Changing a nanobody against steroid delta-isomerase

A phenylalanine on a strand of bacterial steroid delta-isomerase lies at the heart of this site, with two prolines nearby and a patch of nonpolar and charged side chains alongside. Nothing here is measured: every structure and every effect on binding comes from computation.

Target: MSYWDADAEYYAHPNDLLAKGADAIRQRHIARFQEPDLFGQLERRDVLGGFVIDHELVTRNFPGGKAQVKVVAIYELRHGKIARAWFIVGAPTPVE

Starting nanobody: EVQLVESGGGLVQPGGSLRLSCAASGFTFSNYVFAWFRQAPGKEREGVSGILPSLGYTYYADSVKGRFTISSDNAKNTVYLQMNSLRPEDTAVYYCARLFLLSGSKLDPDEWDYWGKGTLVTVSS

Structure prediction before any mutation:
Amino acid sequence: MSYWDADAEYYAHPNDLLAKGADAIRQRHIARFQEPDLFGQLERRDVLGGFVIDHELVTRNFPGGKAQVKVVAIYELRHGKIARAWFIVGAPTPVE
Amino acid sequence: EVQLVESGGGLVQPGGSLRLSCAASGFTFSNYVFAWFRQAPGKEREGVSGILPSLGYTYYADSVKGRFTISSDNAKNTVYLQMNSLRPEDTAVYYCARLFLLSGSKLDPDEWDYWGKGTLVTVSS
């Protein structure tokens, strides 16, 4: 079952639209609601009105090395699906 | 408005050097990984080198290791490619591209978020 609305929008905060539509968003291989542990550890989830706010610690391999990134993901829900998402990323830090 | 503007291309003899620049504007530079890709006539676009500017992590395709150096000036939101010991097979349009640092990390051209218009490098006698 797709969690993304057919016309969903995916942003790098504040307003960099990176993908529009559920298919484009799936192709970015970010399925945080479907597989929340795929690229990181969920540290906190808040629900506020029609929004879900996730605080994550993401560890991944970048070209040239591994690093950790703190992330705040903001999901706007409409009719039980994600209508828009914004991602705030902190400065990557090395992992040993 | 998102922009990646490449410059520094031109005609150069084999064994020569060029320095490409990619000036970024209209977005938060630190949110992205950057890479240079190139496309020769009749060939598919291929990854050349990549950089995570915040940590200075770099990657090079085997075909350019030891000859090309990627770098960034984070204060100027600019990525560079120093190309030394150029060969005729390096002839291509060189593109700067960005990828949101939470996205997939393959140097597959289809995965990258935004592309500059390219700068032509011709290596010929």

Numbering runs sequentially along each chain, without an antibody scheme. Every change is in the nanobody, and each mutant is compared with the template, the best design up to that point.

Q: Nanobody Y59, in CDR2, rests on target P63. Is Y59M predicted to be good or bad for binding?

A: Neither. Methionine keeps the P63 contact, which suggests that a ring is unnecessary here. Nanobody Y57 loses its hydrogen bond to the target's K66 backbone. The starting design remains the template.

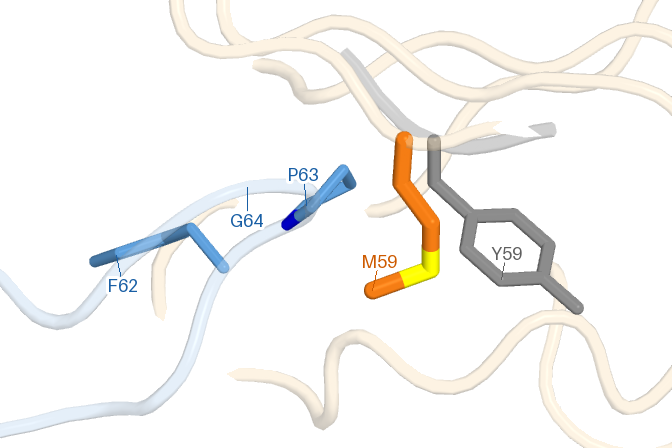
Y59M near target P63, with the old side chain in gray, the new one in orange and target residues in blue. In every panel, a dashed line is a polar contact in that particular model; the text counts only contacts that most of the models share.

Q: G104, in CDR3, only grazes target R60. Does G104Y gain or lose predicted affinity?

A: It does neither, and the template stands. Tyrosine lies against target N61, F62 and P63, and its backbone hydrogen-bonds to R60. Nanobody S103 loses its own bond to R60, so gains and losses may cancel.

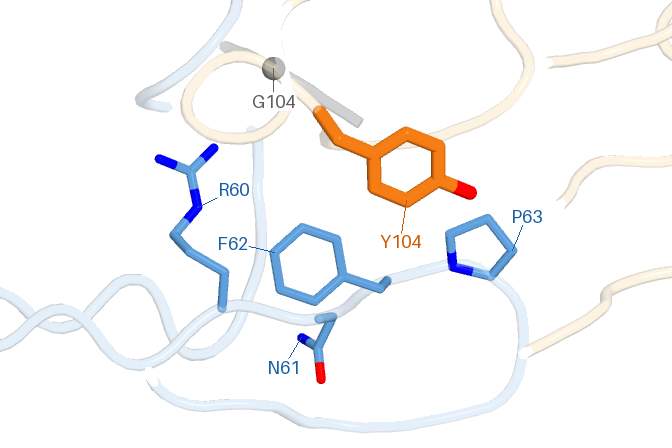
G104Y beside target R60, N61, F62 and P63.

Q: Imagine S30D with L101F. S30, in CDR1, has no lasting contact, while L101, in CDR3, touches target F62, V69 and V89 and bonds to R60 through its backbone. How does predicted affinity compare?

A: It is far lower. D30 remains out of contact, and F101 gains target A67 and P92 but leaves V89. The ring may fit less well than leucine, though S30D could share the blame.

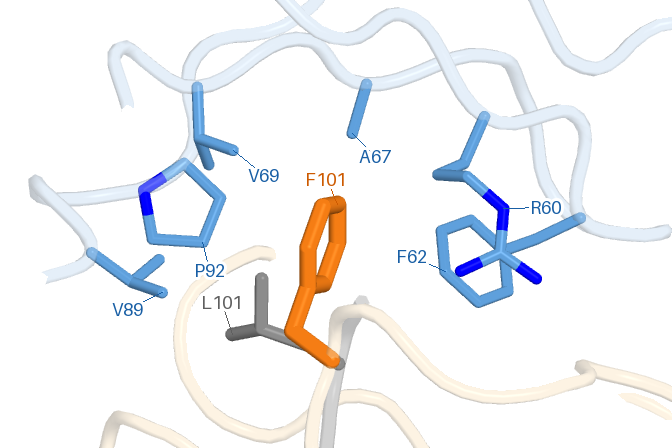
L101F among target F62, A67, V69, V89 and P92.

Q: Y32, in CDR1, hydrogen-bonds to target D16, and L52, in CDR2, sits against target F62 and P92. What is the computed verdict on Y32W with L52F?

A: Strongly unfavourable. The complex can no longer be modelled reliably. Both side chains grow, so crowding is plausible, but neither can be singled out.

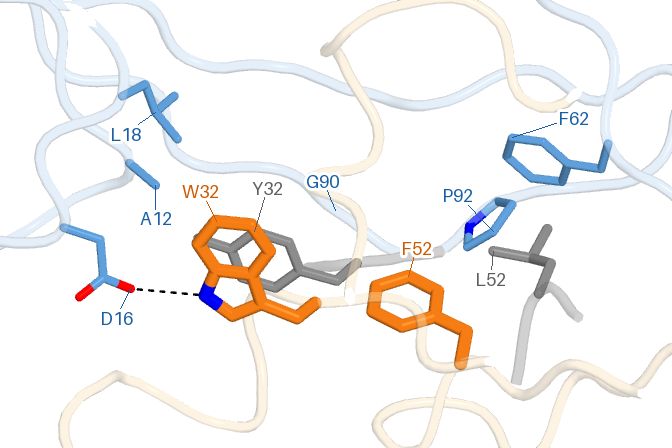
Y32W and L52F with target D16, L18, F62 and P92.

Q: F100, in CDR3, nestles among target A12, L18, F87 and V89. Where does F100Q rank in predicted binding?

A: Far below the template, with no trustworthy placement on the target. This lone change puts a polar amide where the ring covered a nonpolar patch, so that ring is probably an anchor.

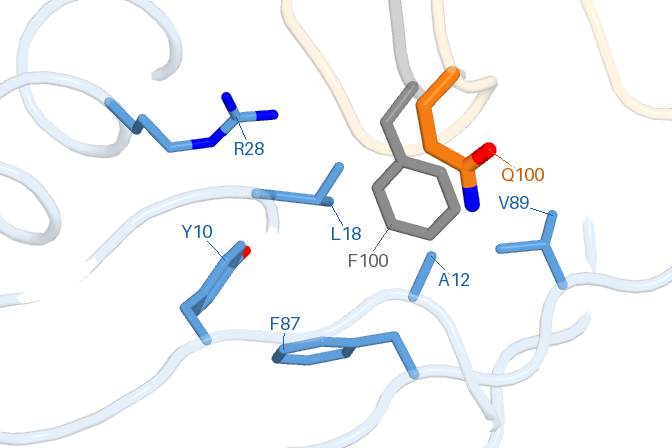
F100Q with target A12, L18, F87 and V89.

Q: L55, in CDR2, touches target P92 and P94, and D113, in CDR3, forms a salt bridge with target R28. What is the expected consequence of L55V with D113P?

A: Reduced binding. Valine still reaches both prolines, while P113 loses touch with the target. The missing salt bridge is the likelier cause, although it is not tested alone.

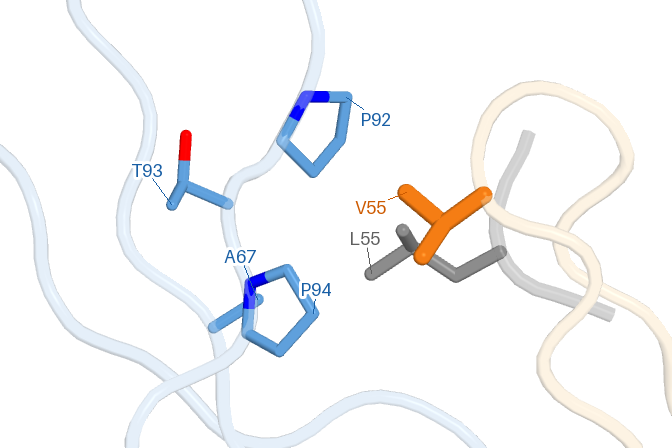
L55V beside target P92 and P94.

Q: F100 covers the nonpolar patch, and CDR3's S103 hydrogen-bonds to target R28 and R60. Is F100Y with S103R good or bad for modelled binding?

A: Very bad. Y100 keeps the ring's contacts and adds a hydrogen bond to the target's F87 backbone, but R103 brings positive charge up against R28. Repulsion is a likely explanation, though the added hydroxyl may also carry a cost.

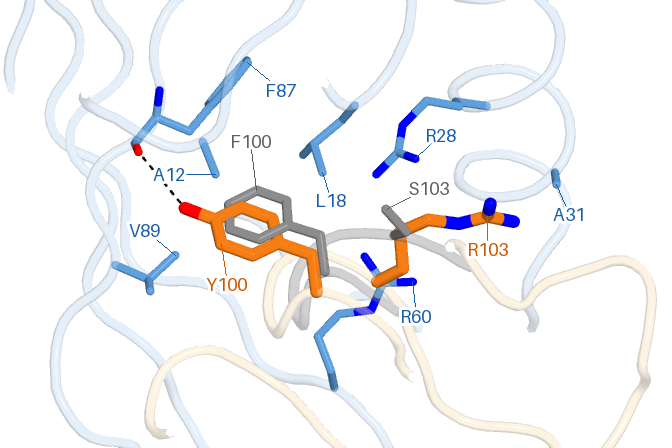
F100Y and S103R with target L18, R28, R60 and F87.

Q: Y59 leans on target P63. Does Y59K lose or gain predicted affinity?

A: It gains, and Y59K enters the template. Lysine still touches P63, while the hydrogen bonds from nanobody Y57 to target K66 and from nanobody S103 to target R60 disappear. The contacts do not explain why lysine helps where methionine does not.

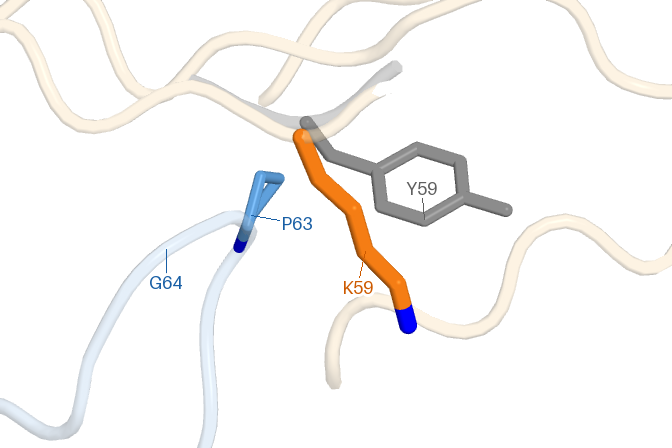
Y59K next to target P63 and G64.

Q: Suppose F27N is paired with L52I. F27, in CDR1, just brushes target D16, and L52 meets target F62 and P92. How does computed affinity compare?

A: It is much lower, and no dependable bound arrangement emerges. F27 may support the shape of CDR1, or position 52 may need leucine's particular shape. The pair cannot separate these possibilities.

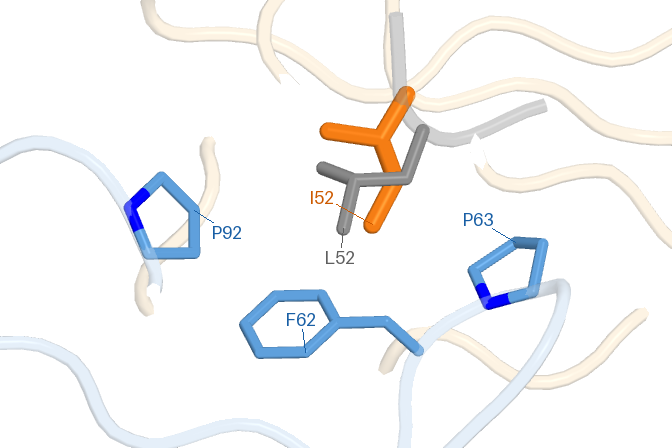
L52I with target F62, P63 and P92.

Q: S54, in CDR2, hardly reaches target P92. What verdict does S54T get for predicted binding?

A: Neutral, so serine stays. Threonine makes fuller contact with P92, but one extra methyl group seems to count for little here.

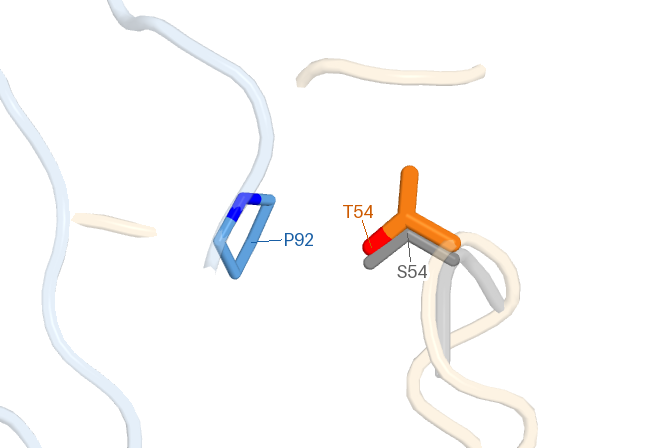
S54T beside target P92.

Q: In the current template, L101 contacts target F62, V69, V89 and P92. How does L101P rank in expected binding?

A: Far below the template. Proline retains F62 and V89 but loses V69 and P92, and nanobody Y32 lets go of target D16. New hydrogen bonds elsewhere do not compensate, suggesting that leucine's fit in this nonpolar hollow matters more.

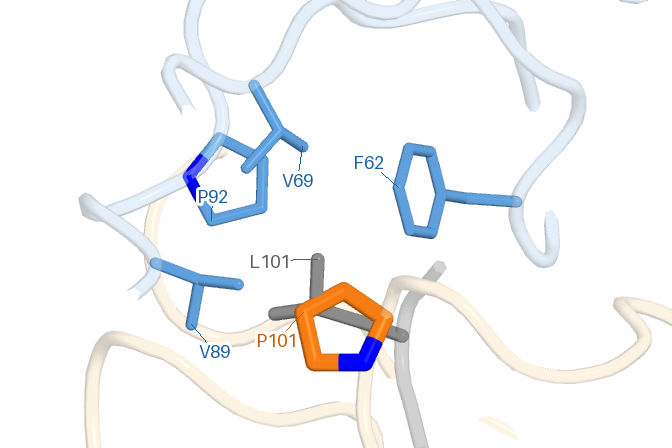
L101P among target F62, V69, V89 and P92.

Q: In CDR2, I51 skims target P63, and T58 shares a backbone hydrogen bond with target G64. What do I51F and T58I together do to predicted binding?

A: They leave it essentially unaltered, and neither is kept. Both new side chains have only marginal contact. The G64 bond goes while nanobody Y57 regains its bond to target K66, perhaps an even trade.

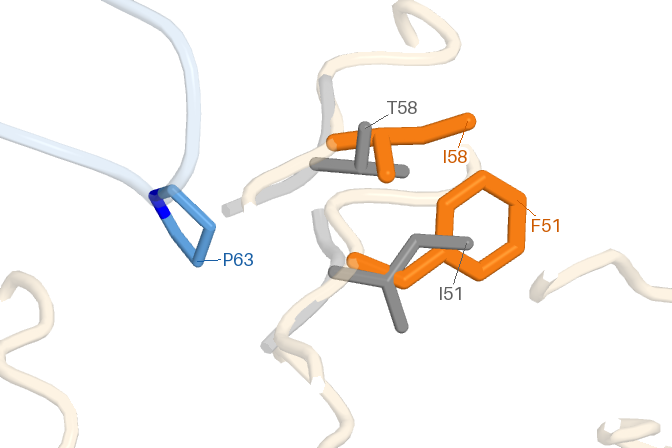
I51F and T58I near target P63.

Q: G104 grazes target R60 and N61, while CDR3's S105 hydrogen-bonds to the backbone of target N61 and F62 and touches F62 and P63. Is G104H with S105R predicted to be good or bad?

A: Bad. H104 meets target A31, and R105 makes only glancing contact with target E35 and R60. Losing position 105's hold on the target strand probably hurts, whichever change causes the shift.

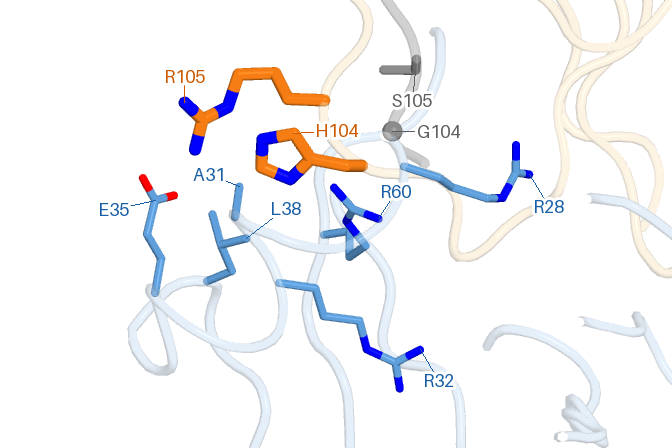
G104H and S105R near target A31, E35 and R60, with the old binder overlaid on the new pose.

Q: K59 touches target P63, and L101 fills the hollow by target F62, V69, V89 and P92. Does K59L with L101Y gain or lose modelled affinity?

A: It loses affinity. L59 keeps P63, while Y101 misses V69. The ring may fit poorly, but this mutant also gives up the helpful lysine, so the cause is unresolved.

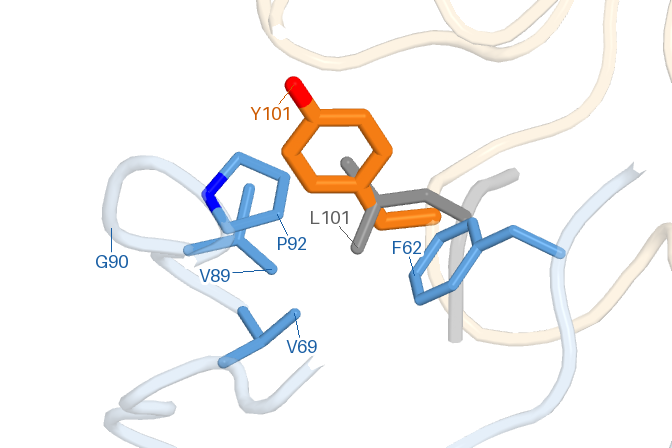
L101Y with target F62, V69, V89 and P92.

Q: Imagine Y32F with Y57W. Y32 bonds to target D16 and touches L18, while Y57, in CDR2, lies over target G64 and G65. How does predicted affinity compare?

A: It is higher, and both changes join the template. F32 keeps L18 without the D16 bond, and W57 extends to target K66, A67 and P94. The broader ring plausibly helps by covering more surface, though the credit belongs to the pair.

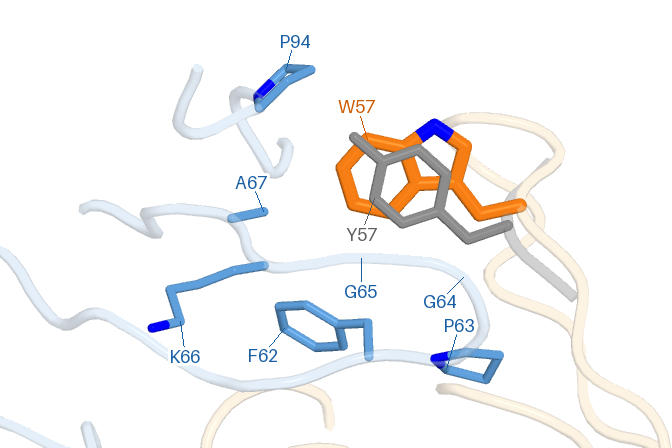
Y57W against target G64, G65, K66, A67 and P94.

Q: W57 spans target G64 through A67 and P94, and F100 sits on target A12, L18, F87 and V89. What is the predicted verdict on W57L with F100W?

A: Strongly unfavourable. L57 reaches only G64 and G65, and W100 gains target Y10 but loses V89. Nanobody L102 also loses target F87. Reduced coverage at 57 and an oversized ring at 100 could each contribute.

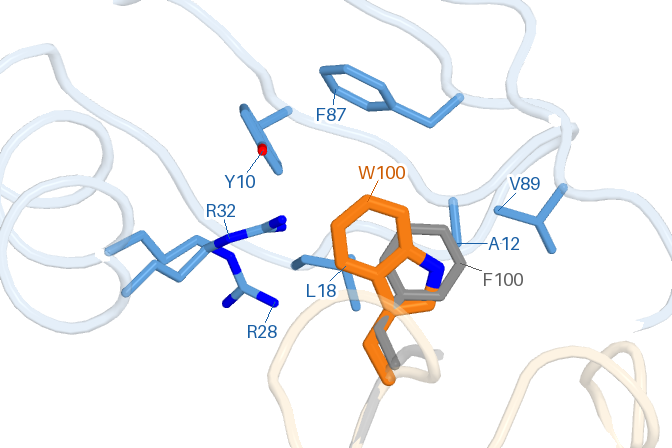
F100W among target Y10, A12, L18, F87 and V89.

Q: S105 shares a backbone hydrogen bond with target N61 and touches F62 and P63, while its neighbour K106 has no stable contact. Where does S105Y with K106R rank in computed binding?

A: Above the template, and both are kept. Y105 preserves serine's contacts. R106 forms a salt bridge with target E35 and hydrogen-bonds to the backbone of helical A31. This new foothold probably helps, though neither change is tested alone.

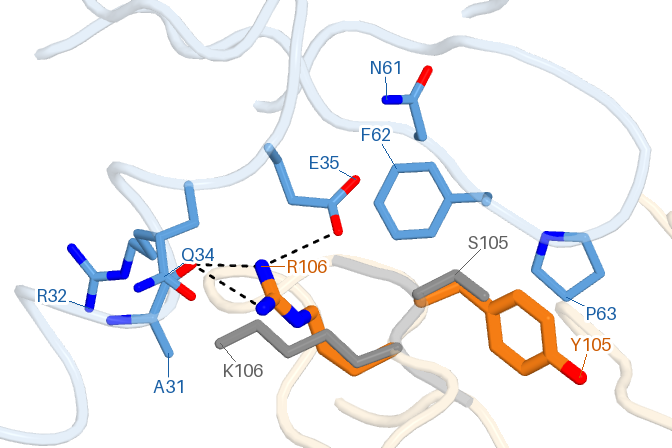
S105Y and K106R with target A31, E35, N61, F62 and P63.

The best design overall carries Y32F, Y57W, Y59K, S105Y and K106R. It is predicted to bind far better than the start, with a confidently modelled interface.

Final nanobody: EVQLVESGGGLVQPGGSLRLSCAASGFTFSNFVFAWFRQAPGKEREGVSGILPSLGWTKYADSVKGRFTISSDNAKNTVYLQMNSLRPEDTAVYYCARLFLLSGYRLDPDEWDYWGKGTLVTVSS

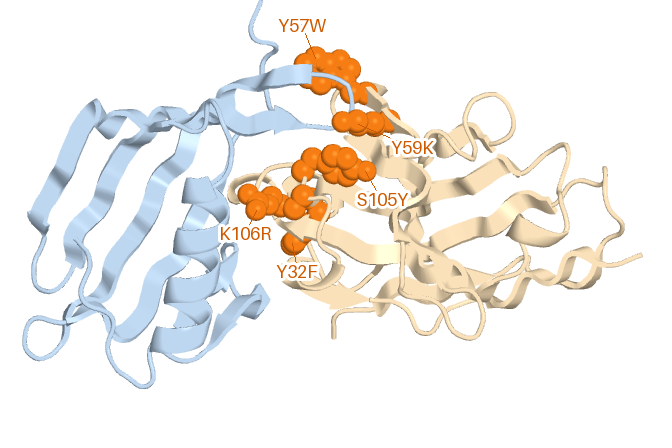
The final complex, with the target in pale blue, the nanobody in pale orange and the changed side chains as orange spheres.

The predictions favor a nonpolar core, with phenylalanine at nanobody position 100 over target A12, L18, F87 and V89, and leucine at 101 against target F62 and P92. Single changes support both choices. L52 also meets that F62 and P92 surface, and both mutants that replace it fare poorly, each alongside another change.

Around the core, they favor lysine at 59, a broad ring at 57 paired with F32, and a residue at 105 that keeps its backbone bond to target N61. Polar partners suit the target's helical side: nanobody S103 and D113 for R28, and nanobody R106 for E35. The predictions argue against glutamine at 100 and proline at 101. Less certainly, they discourage larger rings at either position, positive charge beside target R28 and losing the salt bridge to it.